Researcher: The target is the polymerase beta nucleotidyltransferase domain-containing protein from Brevundimonas.

Target sequence: MRRAIALTRLRHLEPTLRGQGVDHLYLFGSVARDEARATSDVDVAFDVRPGASFDAFDQGRICLDLAEALGVSAVDFVERRTFSPRFAREVEPELLRVF

Starting minibinder: MELYEYFGFKSREDFLEIALAMLKIVEAMLKKYGTKEEEIYKVFGKNEKSKEVLEVLLQIIRSGKKLTDENAKKVIEEKLKEYLKRVNQ

Structure prediction before any mutation:
Amino acid sequence: MRRAIALTRLRHLEPTLRGQGVDHLYLFGSVARDEARATSDVDVAFDVRPGASFDAFDQGRICLDLAEALGVSAVDFVERRTFSPRFAREVEPELLRVF
Amino acid sequence: MELYEYFGFKSREDFLEIALAMLKIVEAMLKKYGTKEEEIYKVFGKNEKSKEVLEVLLQIIRSGKKLTDENAKKVIEEKLKEYLKRVNQ
């Protein structure tokens, strides 16, 4: 998937995702670098709004909804704060703020 | 009671699709993003039902077997049924 297409489609979902407790959304990995292949996963990171009711089932549901909305077989949808310190530092240069 | 009813879902397919998505998320956290299991428990273990699912997902990941999506759903369902029988006795 092309980076510009991924960004456009993800931005379209902002009102829905904010309503589900997502405070910030980021694109990273091969799609963010515009190096993705047809079989590449789409890597998406998020922050949860402080005080929002958000659990692991919500995370799994949104992951499936993102895959459908992007037209891909798989999306990695992970909370940014759970990255290890090493990975957080490594991904920072390519992290694209969607909203 | 069916698994999906116990976990508050409207159908078996809905539950197993979400559980499979959770398996892939946990696997990526461990193998790609360097997340430690204790941090995964903070995210997934906030309520007892999601913690029960996480325990099964970690068993599957620790086994090291690569499963198709359909086989992973079958294994998740089987292990969750076993787990719930033991803890609800």

Modeller: Every complex here is a computed model, and every binding outcome is predicted rather than measured.

Researcher: The first variant makes Ile18Val and Ala21Leu in binder helix 2. Ile18 rests on target Phe57, Gly60 and Arg61, and Ala21 on Gly60 and Leu64. What happens?

Modeller: It comes out far behind the starting design in the prediction. Val18 loses target Phe57, while Leu21 trades Gly60 for Cys63. Leucine may be too bulky where alanine lies against the target helix, but either change could be responsible.

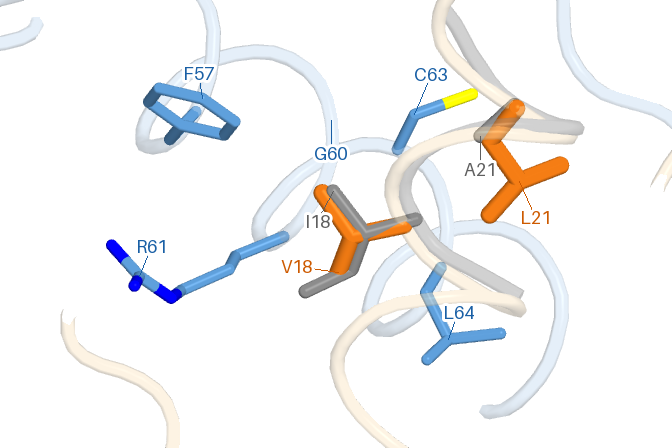
Ile18Val and Ala21Leu near target Phe57, Gly60 and Leu64, with old side chains gray, new ones orange and target residues blue. Each close-up shows one of several predicted models, with close polar atoms joined by dashes; the discussion ignores those that don't recur across predictions.

Researcher: What about Tyr33His in helix 2? The tyrosine touches target Phe28, Val78, Phe83 and Phe87, and hydrogen-bonds to Asp43 and Asp76.

Modeller: That comes out ahead and becomes the baseline. His33 gives up target Phe28 and Asp43 but keeps the other partners, along with backbone bonding to Ser84. A smaller, polar ring may better suit this partly acidic, partly hydrophobic site.

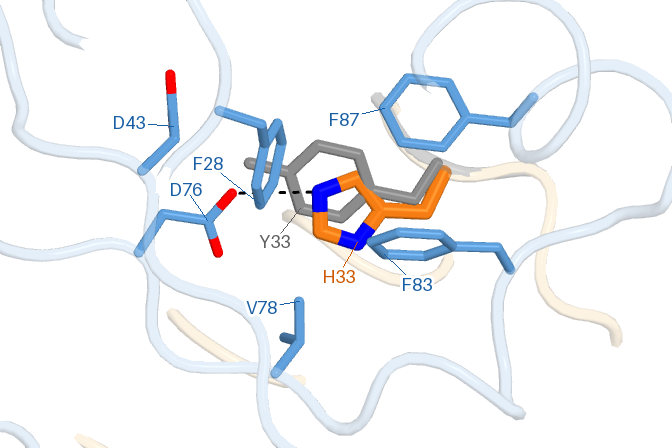
Tyr33His among target Asp43, Asp76, Phe83 and Phe87.

Researcher: Next are Thr35Met in a loop and Lys49Gly in helix 4. Thr35 sits against target Thr82 and hydrogen-bonds to its backbone, while Lys49 grazes Phe57.

Modeller: The prediction puts this far behind. Met35 still touches target Thr82 but has no hydroxyl for the bond, and Gly49 remains peripheral. The lost bond could matter, as could glycine loosening the helix.

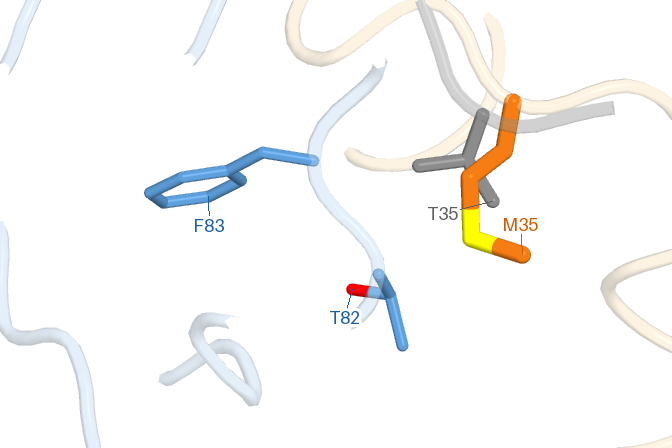
Thr35Met beside target Thr82 and Phe83.

Researcher: And Met22Phe with Lys49Trp? Met22, in helix 2, lies against target Ala56 and Phe57, the ring that Lys49 only brushes.

Modeller: Also far behind. Phe22 keeps only target Ala56, Trp49 settles against Phe57, and binder Asn47 loses its hydrogen bond to target Asp55. Two added rings may crowd this patch.

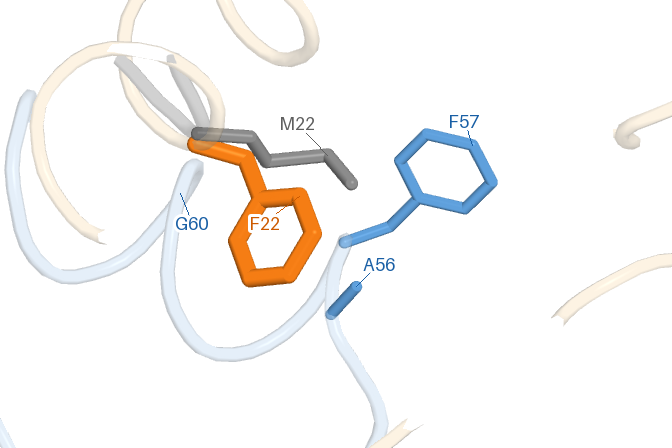
Met22Phe near target Ala56, Phe57 and Gly60.

Researcher: How do Ile18Ala and Ser50Ala fare? Both old residues touch target Phe57, Ser50 from helix 4.

Modeller: They fall far behind the baseline. Ala18 hardly reaches the target, while Ala50 still meets Phe57. Lost packing at binder position 18 is a plausible cause, though the serine's hydroxyl disappears too.

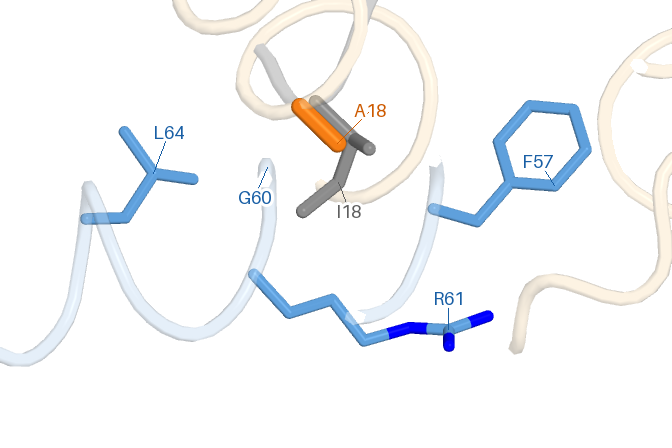
Ile18Ala facing target Phe57, Gly60, Arg61 and Leu64.

Researcher: Take Ile18Thr with Val43Phe. Ile18 spans target Phe57, Gly60 and Arg61, while Val43, in helix 3, skims Glu79, Arg81 and Thr82.

Modeller: This pair comes out behind. Thr18 retains only target Gly60, and Phe43 leans on Thr82. Either thinner packing or the bulky new ring could be the cost.

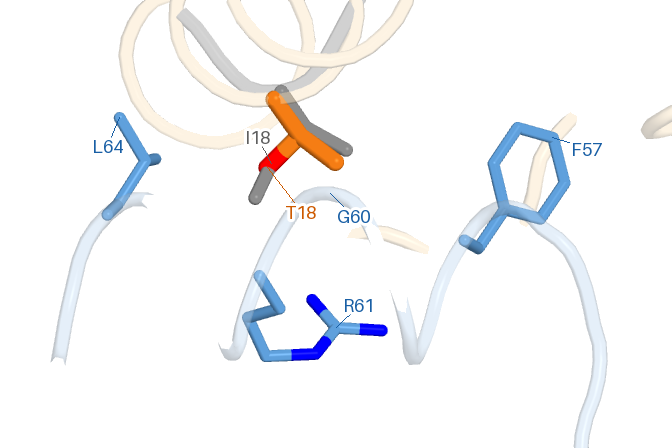
Ile18Thr near target Phe57, Gly60 and Arg61.

Researcher: What does Ile18Thr do alone, at that same patch?

Modeller: It comes out about level, so the baseline keeps isoleucine. Thr18 touches target Gly60 and Arg61, and binder Phe7 picks up Phe57. This suggests that the previous setback comes from Val43Phe, alone or in combination.

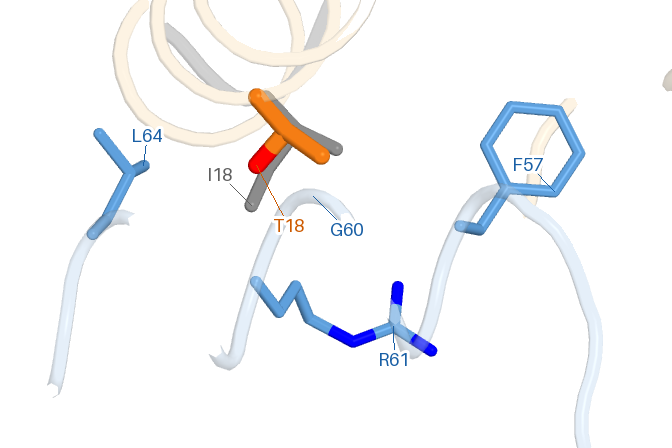
Ile18Thr with target Phe57, Gly60, Arg61 and Leu64.

Researcher: Now Ile25Phe and His33Tyr, both in helix 2. Ile25 contacts target Gln59 and Cys63, and His33 bonds to Asp76 beside Val78, Phe83 and Phe87.

Modeller: The prediction is essentially unchanged, and neither is kept. Phe25 exchanges target Cys63 for Ala56, and Tyr33 regains Phe28 and Asp43. Since tyrosine alone trails histidine, Phe25 may be compensating.

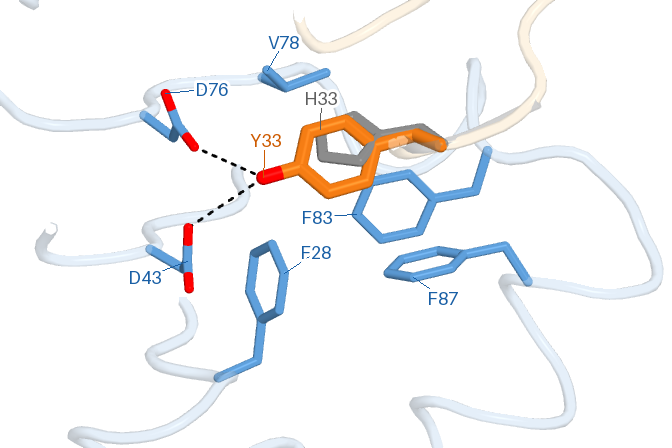
His33Tyr among target Phe28, Asp43, Asp76 and Val78.

Researcher: What about Phe44Tyr in helix 3, where the ring rests on target Ala56 and Gln59?

Modeller: It lands behind. Tyr44 keeps both contacts and adds hydrogen bonds to target Gln59 and Glu79, so the contacts don't explain the result. Perhaps those bonds fail to repay the cost of taking the hydroxyl out of water.

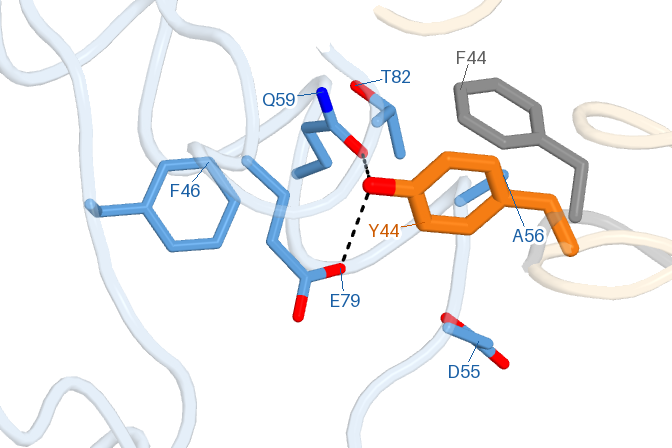
Phe44Tyr near target Ala56, Gln59 and Glu79.

Researcher: Consider Asp14Gln and Glu17Ile in helix 2. Asp14 forms a salt bridge with target Arg61, and Glu17 just reaches Leu64.

Modeller: That roughly ties, and the baseline stays. Gln14 has no lasting target contact, while Ile17 lies against target Leu64. Either the salt bridge contributes little or the new hydrophobic contact offsets its loss.

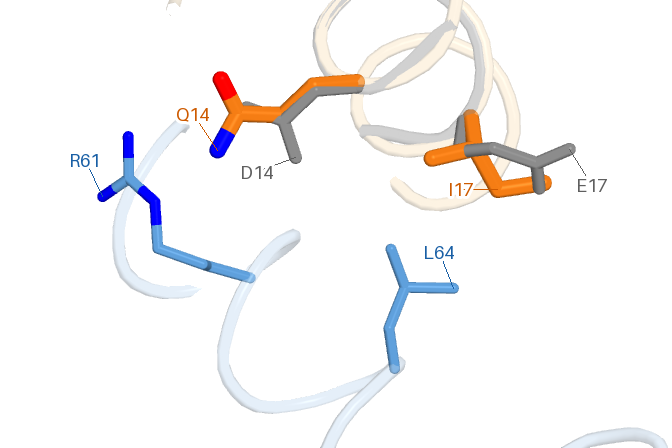
Glu17Ile and Asp14Gln beside target Arg61 and Leu64.

Researcher: And Phe44Gln, removing the ring that touches target Ala56 and Gln59?

Modeller: About level again, and not carried forward. Gln44 meets target Val48 instead, and binder Leu54 gains contact with Ala56. The ring seems replaceable, possibly because flexible glutamine can find another placement more easily than tyrosine.

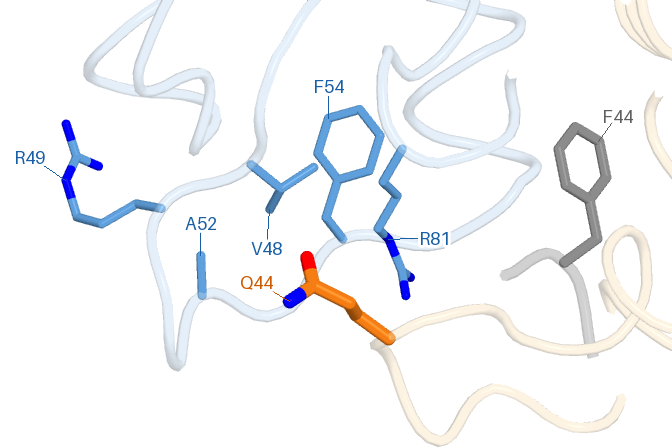
Phe44Gln near target Val48, Phe54 and Arg81, with the old binder overlaid on the new pose.

Researcher: What if Asp14Gln accompanies Ile18Trp? That alters both the salt bridge to target Arg61 and the packing on Phe57, Gly60 and Arg61.

Modeller: It makes no clear difference, so the baseline holds. Gln14 loses the bridge, while Trp18 covers the old patch plus target Ala56 and bonds to the backbone of Ala56 and Phe57. Binder Met22 loses those two residues, so gains and losses may cancel.

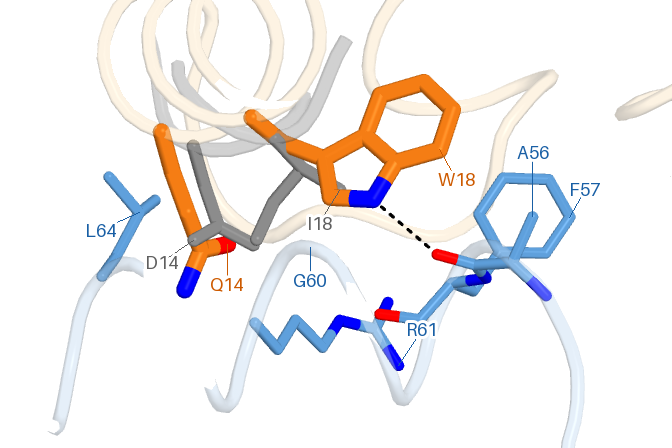
Ile18Trp and Asp14Gln near target Ala56, Phe57 and Arg61.

Researcher: How about His33Tyr with Ser50Asn? His33 bonds to target Asp76, and Ser50 touches Phe57.

Modeller: The variant comes out behind. Tyr33 again reaches target Phe28 and Asp43, and Asn50 stays on Phe57, but binder Asn47 loses its bond to Asp55. The return to tyrosine might suffice to explain this, leaving asparagine's effect unclear.

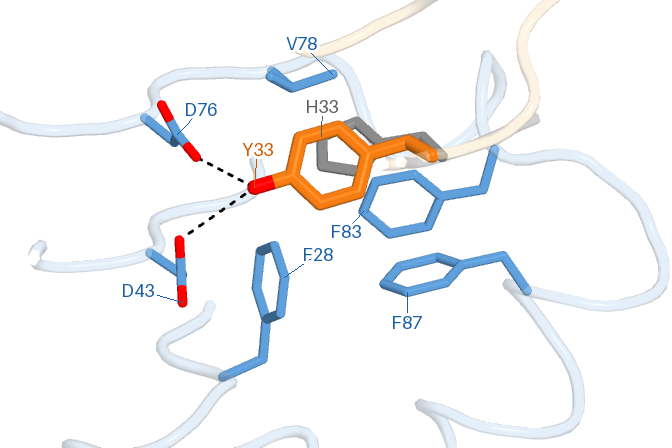
His33Tyr beside target Phe28, Asp43 and Asp76.

Researcher: Where do Glu17Arg and Ala21Asn land? In helix 2, Glu17 grazes target Leu64, and Ala21 sits against Gly60 and Leu64.

Modeller: Behind the baseline. Arg17 rests on target Leu64 and Asn21 adds Cys63, but binder Ile18 loses Phe57. Like leucine earlier, asparagine may be too large for position 21, although neither is tested alone.

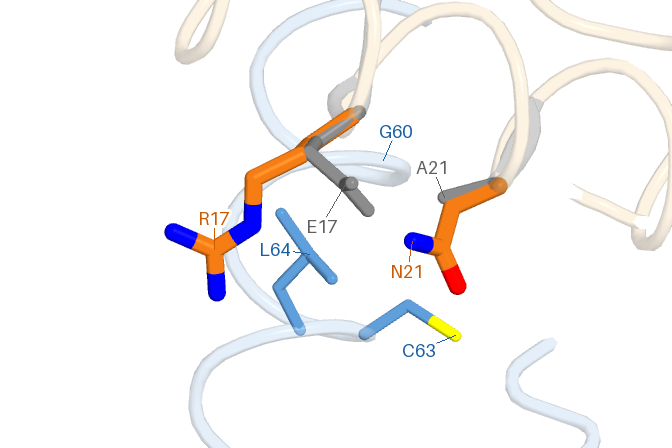
Ala21Asn and Glu17Arg near target Gly60, Cys63 and Leu64.

Researcher: And Phe9Val with Ala28Asp? Phe9 reaches target Phe57 from a loop, while Ala28, in helix 2, only brushes Asp76.

Modeller: This also comes out behind. Val9 scarcely reaches target Phe57, and Asp28 puts a negative charge against target Asp76. Lost aromatic packing and charge repulsion are both plausible causes.

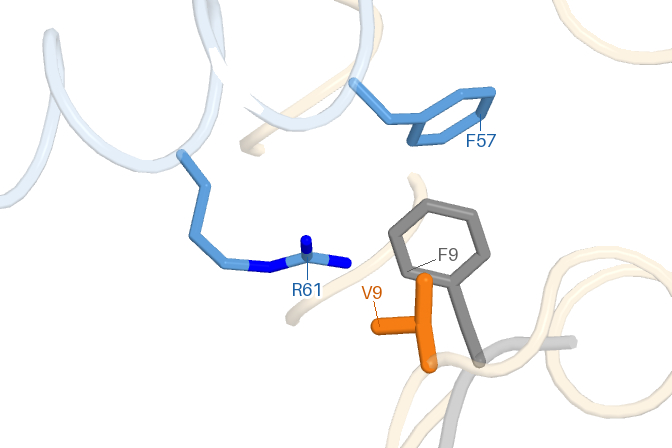
Phe9Val near target Phe57 and Arg61.

Researcher: Suppose His33Tyr comes with Phe9Tyr. His33 bonds to target Asp76, and Phe9 lies against Phe57.

Modeller: That variant drops far behind in the prediction. Tyr9 keeps target Phe57 and Tyr33 regains Phe28 and Asp43, but binder Ile18 loses Phe57 and Asn47 loses its Asp55 bond. The hydroxyl on Tyr9 may disturb nearby packing, adding to the cost of Tyr33.

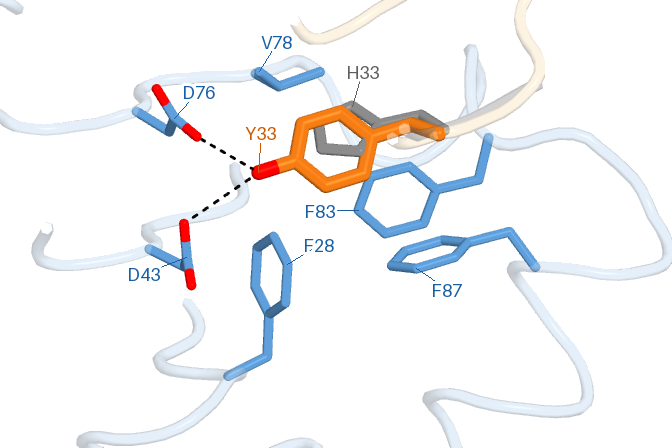
His33Tyr near target Phe28, Asp43, Asp76 and Phe87.

Researcher: What about Met29Asn and Glu39Thr? Met29, in helix 2, touches target Val78 and Thr82, while Glu39, in helix 3, has no lasting target contact.

Modeller: The pair comes out ahead and becomes the baseline. Asn29 hydrogen-bonds to target Thr82, and binder Thr39 and Val43 settle against that same residue. Binder Lys46 also bonds to the backbone of target Phe54. A closer fit around Thr82 may explain the gain, but neither change can be credited alone.

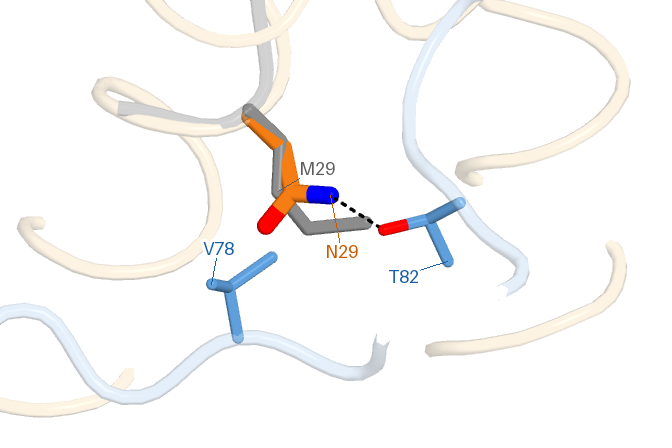
Met29Asn beside target Val78 and Thr82.

Researcher: Which design is best overall?

Modeller: The one carrying Tyr33His, Met29Asn and Glu39Thr. It comes out far ahead of the start, with a confidently predicted interface.

Final sequence: MELYEYFGFKSREDFLEIALAMLKIVEANLKKHGTKEETIYKVFGKNEKSKEVLEVLLQIIRSGKKLTDENAKKVIEEKLKEYLKRVNQ

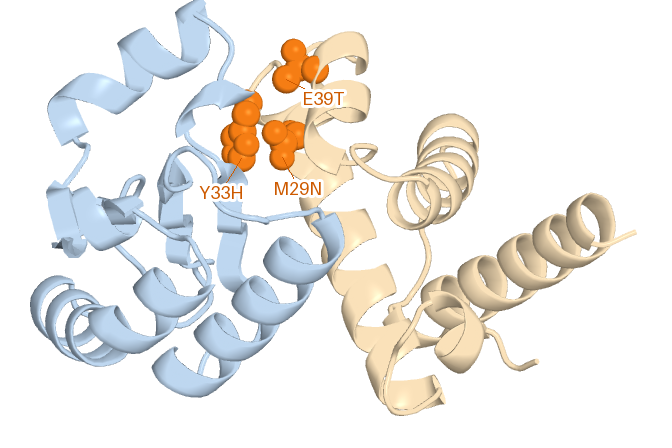
The final complex, with the target pale blue, the binder pale orange and the side chains that differ from the start as orange spheres.

Researcher: So what does this target want from a binder?

Modeller: The predictions favor hydrophobic cover along the target helix from Ala56 to Leu64, supplied by binder Phe9, Ile18, Met22 and Ile25, with a small alanine at 21. Position 18 has some latitude, since threonine alone ties. Around target Asp76 and Thr82, they favor compact polar side chains: binder His33, Asn29, Thr35 and Thr39.

They disfavor tyrosine at binder positions 33 and 44, despite its extra hydrogen bonds. Paired changes also suggest avoiding added bulk at 21, 22 and 43, replacements for Phe9 or Thr35, alanine at 18, and a negative charge facing target Asp76.